# Designing a minibinder for an Aspergillus cyanovirin-N domain protein

The target is a cyanovirin-N domain-containing protein from Aspergillus.

Target sequence: MPSLKSLILLVIPAAVAEMQIGTTTEFRECSVNPRPIFAQTCIGFNSTGSTNFTRGVGCRQYGNTLCNGNYTTSGYRSGCFENIRFLQSFGTTSGGLYCFAS

Starting binder: DLKRALREALRRNRRNKRELRREYREAQRAAREAERSGRAEEYRRYREDDPPGGYRSKHGGPMSPEMVAAMIRDLRRERRMIILLLILLAL

In silico complex, binder last:
């Protein structure tokens, strides 16, 4: 049987990891070559790509990949969204997302 | 080092919760303004059609007070877990 100290060591890495909220890709189809994305992390993307959320999220949307300066906010349900949707207020070809799980 | 990682997570949690509380107050103000101006029914329908996420919107939707409250509750749960783990590491 693992000791209490051993159980604590198994839990700690999971507790410090940002929650995965989905995937993003450079392609319009969300299933093609996806990479994971995480809550409370700046997610850089380009307008030609797509993002699949595996749960509801509230996001800040930026016109730059650094998540700096001005942003808009939107909520999204689980599902696949074209990245161009995140840039409607900015008109740029790339942007950033900073999301919270809801 | 795990202790350092937990402290960084706690600082990020505190910062994000502070910002979300501001967003919550702004969302509440928008809801009250809609009620005062006689647009409460339009605002309520909007919230029901777009709970968490942009369900009825092609661009995503504005964040309702309920949605922001859910995000804050998740951060409170995260904070409790981080603090508990820091206490256990001190033992």
């Amino acid at each position: 049987m693992p000791s209490l100290k051993s159980l604590i060591l198994l839990v700690i890495p999971a507790a410090v990891a940002e929650m995965q909220i989905g995937t993003t890709t450079e392609f319009r189809e969300c299933s093609v070559n996806p990479r994971p994305i995480f809550a409370q992390t700046c997610i850089g993307f380009n307008s030609t790509g797509s993002t699949n959320f595996t749960r509801g999220v509230g996001c800040r949307q930026y016109g730059n990949t650094l998540c700096n300066g001005n942003y808009t906010t939107s909520g999204y349900r689980s599902g696949c969204f074209e990245n161009i949707r995140f840039l409607q207020s900015f008109g740029t070809t790339s942007g950033g997302l900073y999301c919270f799980a809801s | 080092d795990l202790k350092r990682a937990l402290r960084e997570a706690l600082r990020r949690n505190r910062r994000n919760k502070r910002e979300l509380r501001r967003e919550y107050r702004e969302a509440q103000r928008a809801a009250r303004e809609a009620e005062r101006s006689g647009r409460a029914e339009e605002y309520r329908r909007y919230r029901e059609d777009d709970p968490p996420g942009g369900y009825r919107s092609k661009h995503g939707g504005p964040m309702s007070p309920e949605m922001v409250a859910a995000m804050i509750r998740d951060l409170r749960r995260e904070r409790r877990m981080i603090i508990l783990l820091l206490i256990l590491l001190a033992l």

All structures here are computed, so every effect on binding is a prediction rather than a measurement.

## Around target Phe100 and Arg60

N16E+M63Y is a predicted loss for binding relative to the template, the best design so far and here the starting binder. In the template, binder Asn16 hydrogen-bonds to target Gln40 and Tyr98 and rests on Phe100, while the binder's loop residue Met63 lies against target Gly58, Thr73 and Ser74. The variant has no reliable pose, and either the new charge or the bulky ring could be responsible.

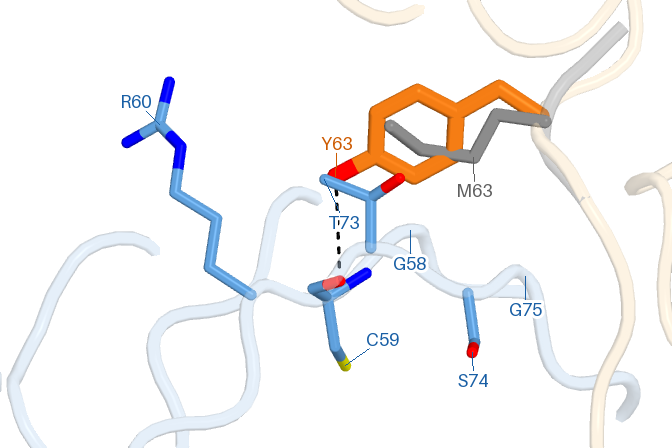
M63Y near target Gly58, Thr73 and Ser74, with the old side chain gray, the new one orange and target residues blue. These views use one predicted model apiece and draw its polar contacts as dashes; the description keeps to bonds found in a majority of the models.

With E19V+M71F in place, predicted binding falls sharply. Valine cannot keep the salt bridge from Glu19, in binder helix 1, to target Arg60. Phenylalanine may be too rigid for the spot where Met71, in binder helix 3, fits against target Gly58, Phe100 and Ser102. No dependable pose emerges to support either explanation.

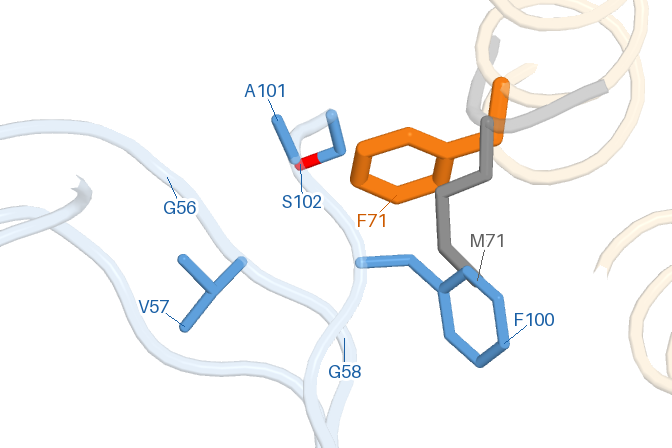
M71F beside target Gly58, Phe100 and Ser102, with the variant laid onto the template's pose.

N16D, on its own, is a predicted regression from the template, and its placement is uncertain. Aspartate has nearly the shape of asparagine but is charged and cannot donate a hydrogen bond from its side chain. This suggests that the patch formed by target Gln40, Tyr98 and Phe100 prefers a neutral amide to an acid.

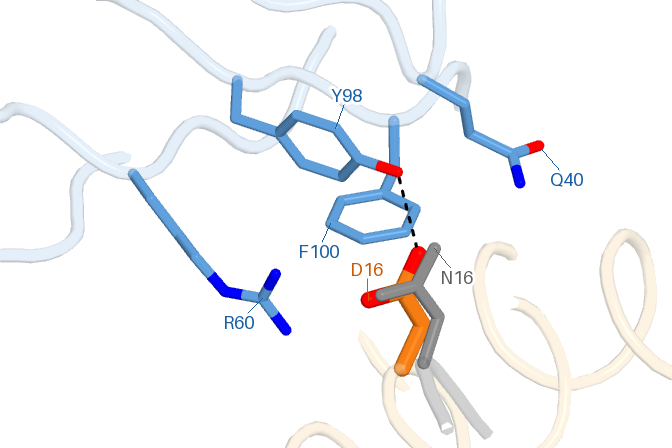
N16D among target Gln40, Tyr98 and Phe100.

## Beside target Gln40 and Arg77

Should the binder carry Y55D+L75Y, its affinity is expected to fall steeply. Tyr55, in the binder's loop, has no consistent target contact, and Leu75 in helix 3 only grazes target Gln40. The variant cannot be placed with confidence, and such sparse contacts do not explain so large a loss.

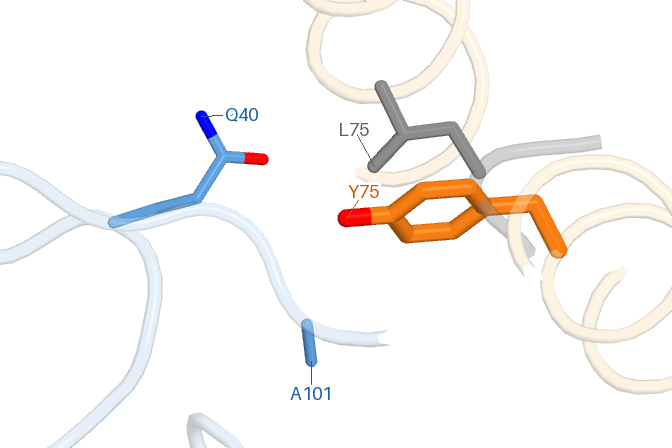
L75Y near target Gln40 and Ala101.

Between the template and the E78Q variant, the better predicted binder is the variant. Position 78 in binder helix 3 just brushes target Gln40 both before and after, so the contacts do not account for the gain. Removing a charge at the edge of the interface may help. E78Q joins the template.

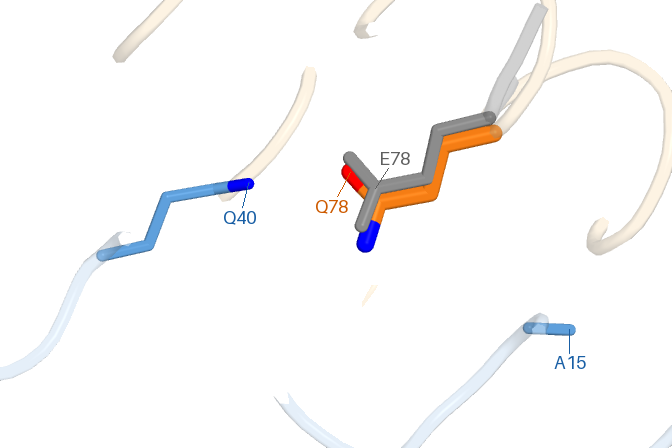
E78Q near target Ala15 and Gln40.

E48M is predicted to be binding-neutral. Glu48, in binder helix 2, hydrogen-bonds to target Arg77 through its backbone, which a new side chain need not disturb. Methionine keeps that bond and also leans on the arginine, without evident benefit, so the template retains Glu48.

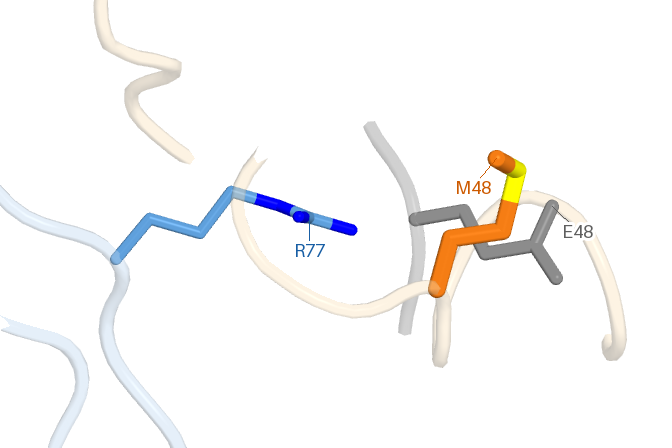
E48M beside target Arg77.

## The binder's loop and helix 3

With E23V+G61S in place, modelled binding drops far below that of the template, and no convincing pose remains. Valine removes the salt bridge from Glu23, in binder helix 1, to target Arg60. Binder Gly61 makes a backbone-to-backbone hydrogen bond with target Gly75, a close approach that even serine might obstruct. Either mutation could carry the cost.

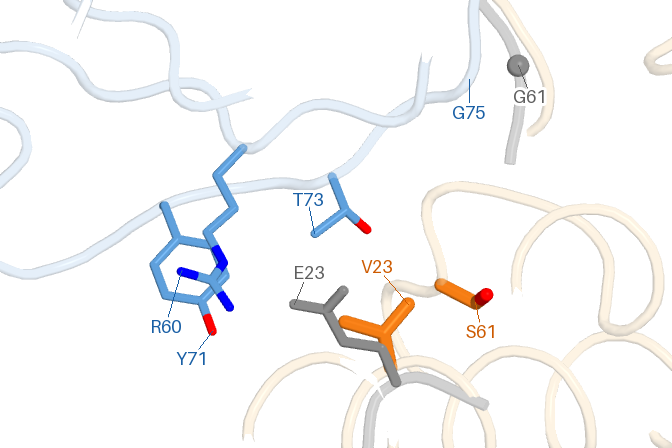
G61S+E23V near target Arg60 and Gly75, with the variant laid onto the template's pose.

S57A brings no predicted change from the template and is not kept. Neither serine nor alanine at this binder loop position touches the target consistently, so the hydroxyl appears dispensable. Elsewhere, binder Leu88 loses its packing on target Ile8 at no apparent cost.

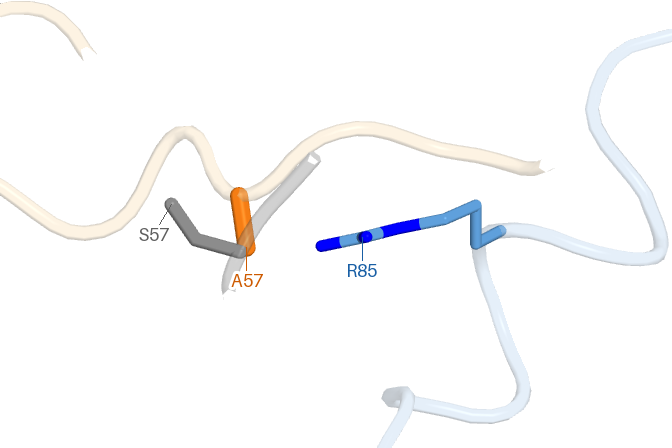
S57A near target Arg85.

Should the binder carry L88V, its predicted affinity holds steady. Leu88, near the end of binder helix 3, sits against Ile8 in a target helix, which the shorter valine hardly reaches. That hydrophobic contact seems to contribute little, and the template stays as it is.

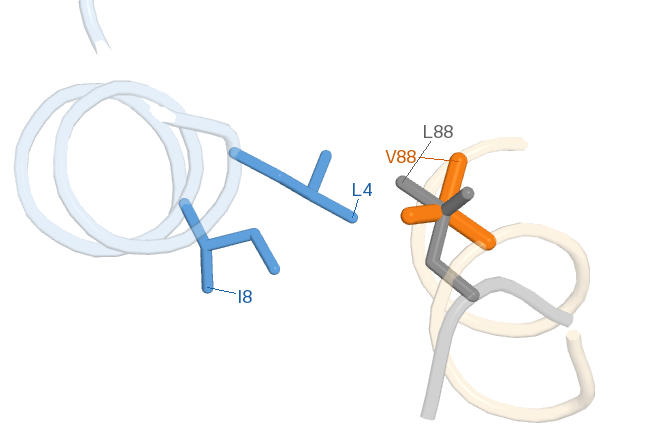
L88V near target Leu4 and Ile8.

Of the template and the K58F+M71H variant, the template is predicted to bind far better. Binder Lys58 has a backbone hydrogen bond to target Arg85, and binder Met71 nestles against target Gly58, Phe100 and Ser102. The variant has no trustworthy pose. Both ring substitutions at position 71 accompany large losses, hinting that a flexible chain fits best, but neither comes alone.

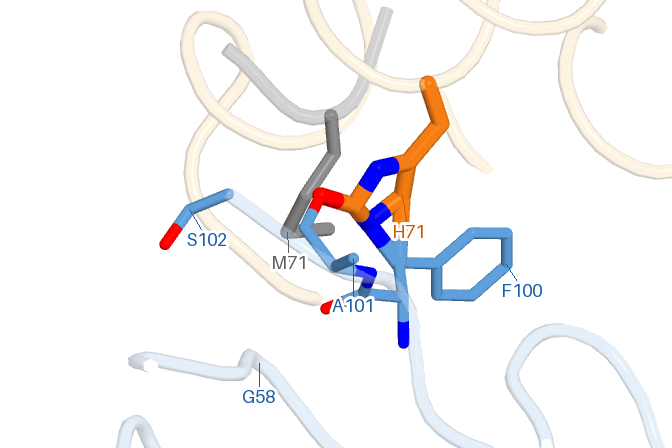
M71H among target Gly58, Phe100 and Ser102.

M67A is a loss for predicted binding. Met67, in binder helix 3, covers target Gly75, whereas alanine only skims target Ser102. Glycine leaves the target's backbone exposed, and a long nonpolar side chain probably fills the space above it. The packing of binder Leu6 on target Val16 and of binder Leu88 on target Ile8 also disappears.

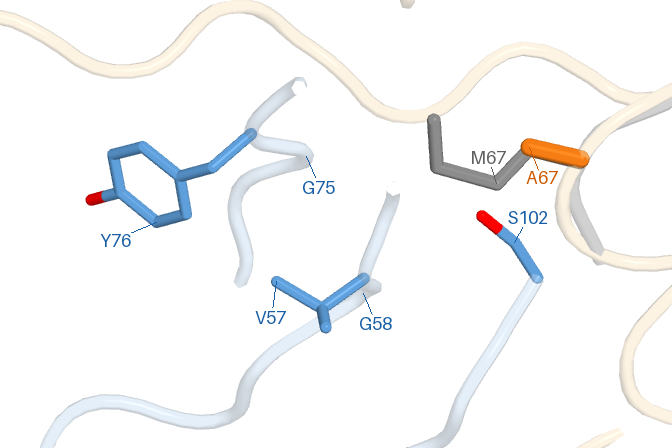
M67A near target Gly75 and Ser102.

With L88D in place, predicted binding stays level. Aspartate gives up the leucine's contact with target Ile8 and finds no lasting partner. Together with L88V, this suggests that binder position 88 matters little to the interface. The template keeps leucine.

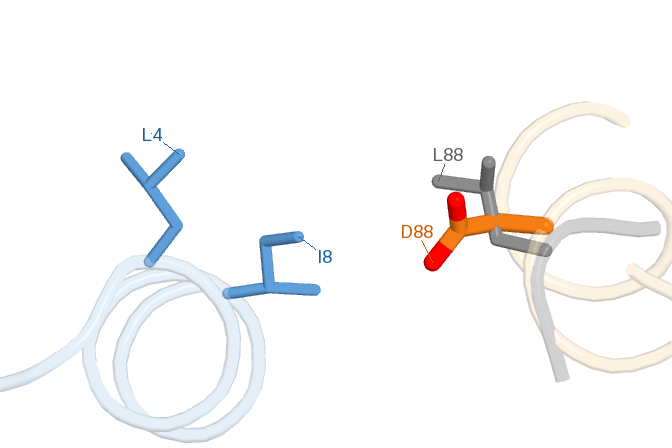
L88D near target Leu4 and Ile8.

K58L leaves computed binding about where it is in the template and is not carried forward. The backbone hydrogen bond from binder Lys58 to target Arg85 gives way to glancing contacts between leucine and target Ile84, Arg85 and Gln88. Neither that bond nor the lysine's charge appears essential.

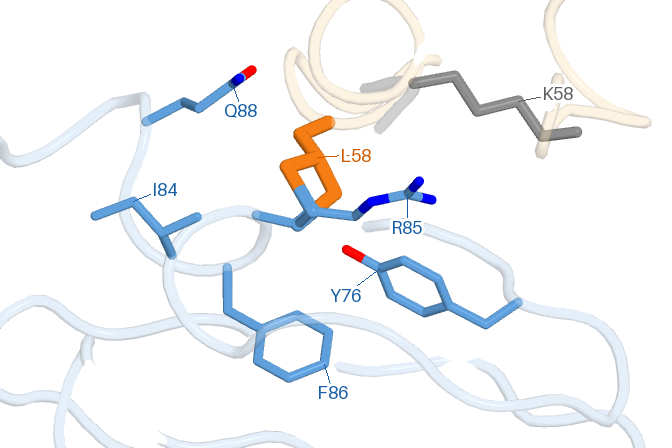
K58L near target Ile84, Arg85 and Gln88, with the template laid onto the variant's pose.

## Around target Ala101, Ser102 and Gln40

Should the binder carry D74N+R76E, its affinity is expected to rise greatly. In binder helix 3, Asp74 scarcely meets target Met19 and Ala101, but Asn74 hydrogen-bonds to the backbone of target Ala101 and Ser102. An amide can donate to backbone oxygens that an acid would repel. Binder position 76 has no regular target contact as arginine or glutamate, so Asn74 is the likelier cause, though it is not tested alone.

The gain comes despite lost contacts between binder Leu6 and target Val16, binder Arg12 and target Glu18, and binder Asn16 and target Gln40. Both mutations enter the template.

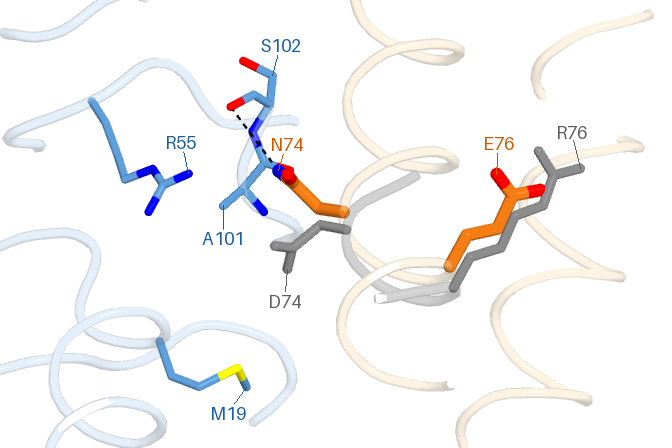
D74N+R76E with target Met19, Arg55, Ala101 and Ser102.

Between this template and the N16S+Q78T variant, the stronger predicted binder is the template. Binder Gln78 now hydrogen-bonds to target Gln40, and the shorter threonine trades that bond for packing on target Met19. Binder Ser16 keeps the asparagine's contact with target Phe100 and bonds to Gln40 itself.

Elsewhere, binder Arg12 gains a bond to the backbone of target Gln40, and binder Met67 and Met71 add packing on target Val57 and Ala101, respectively. Binder Asn74, however, loses its bond to target Ala101. The bonds lost from Gln78 and Asn74 may outweigh the additions, though the two mutations cannot be judged separately.

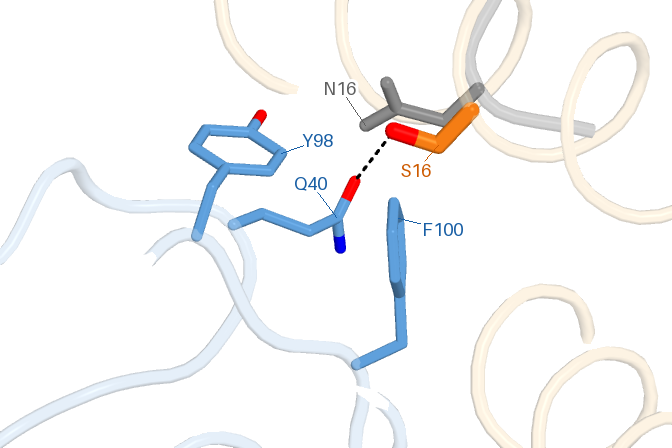
N16S beside target Gln40, Tyr98 and Phe100.

## The target's N-terminal helix and its strands

G54H+L89W is neutral for predicted binding and is not adopted. Gly54 in the binder's loop lightly touches target Ser78, Gly79 and Cys80, while histidine holds no contact. At the tip of binder helix 3, Leu89 rests on target Ile8, and tryptophan extends that packing to target Lys5. Both sites may be tolerant, or their effects may cancel.

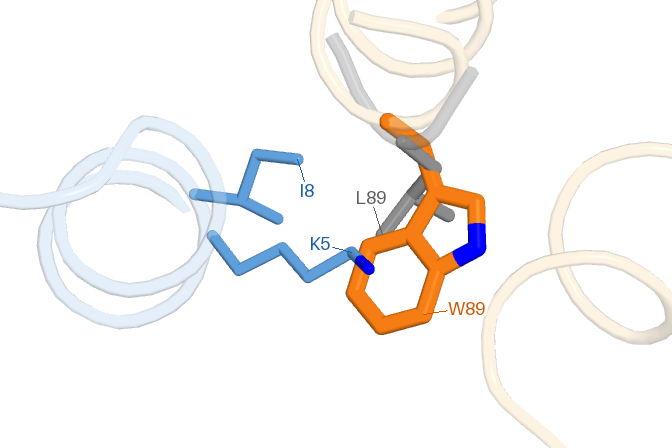
L89W against target Lys5 and Ile8.

With M63I+L75V in place, predicted binding falls. Binder Met63 spans target Gly58, Thr73 and Ser74, but the shorter, branched isoleucine reaches only Ser74. Binder Leu75 lies on target Phe100 in this template, and valine does too. The lost reach at position 63 is therefore the more plausible cause, although it is not isolated. Added contacts from binder Asn16 to target Gln40 and Tyr98, and from binder Glu23 to target Arg60, do not compensate. The template stands.

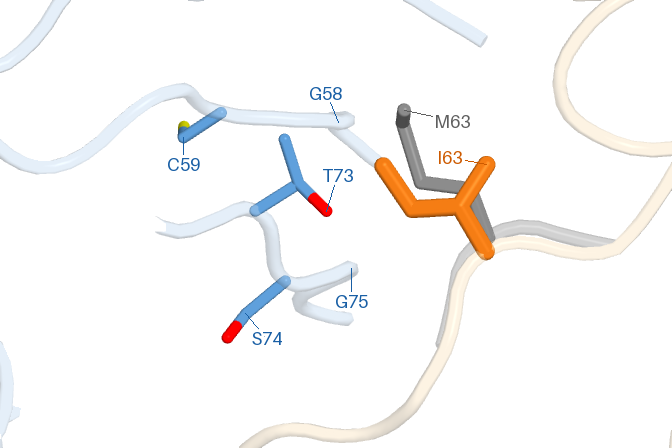
M63I beside target Gly58, Thr73 and Ser74.

## What the target wants from a binder

The best design carries D74N+R76E+E78Q. It has a confidently modelled interface and is predicted to bind far better than the starting binder.

Final binder: DLKRALREALRRNRRNKRELRREYREAQRAAREAERSGRAEEYRRYREDDPPGGYRSKHGGPMSPEMVAAMIRNLERQRRMIILLLILLAL

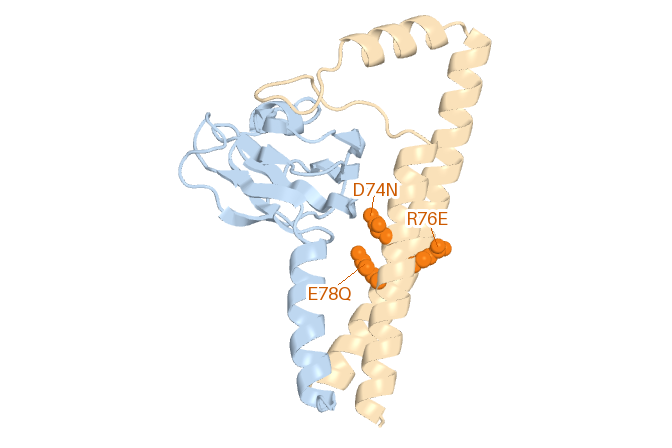
The whole final complex, with the target pale blue, the binder pale orange and the side chains changed by D74N+R76E+E78Q as orange spheres.

The predictions favor nonpolar cover for the target's strands around Gly58, Gly75 and Phe100. Long, flexible methionines at binder positions 63, 67 and 71 supply it, flanked by Leu20 and Leu75. The evidence is most direct for Met67, since the other methionines change only in paired mutations.

At the polar rim, the predictions favor neutral amides: binder Asn74 against the backbone of target Ala101 and Ser102, binder Gln78 against target Gln40, and binder Asn16 beside target Phe100. The final model also pairs binder Glu19 with target Arg60 and binder Asp50 with target Arg77. In the loop, binder Gly61 bonds to target Gly75, binder Tyr55 rests on target Cys80, and binder His59 bonds to target Arg85 and Gln88. None of these loop or salt-bridge residues is tested singly.

The models argue against acids at binder positions 16 and 78 and against trimming Met67 to alanine. More tentatively, they disfavor an acid at binder position 74, rings at 63, 71 and 75, and replacing Glu19, Glu23, Tyr55 or Gly61. Binder positions 48, 57, 58 and 88 tolerate the substitutions tried, and extra packing on the target's N-terminal helix brings no evident predicted benefit.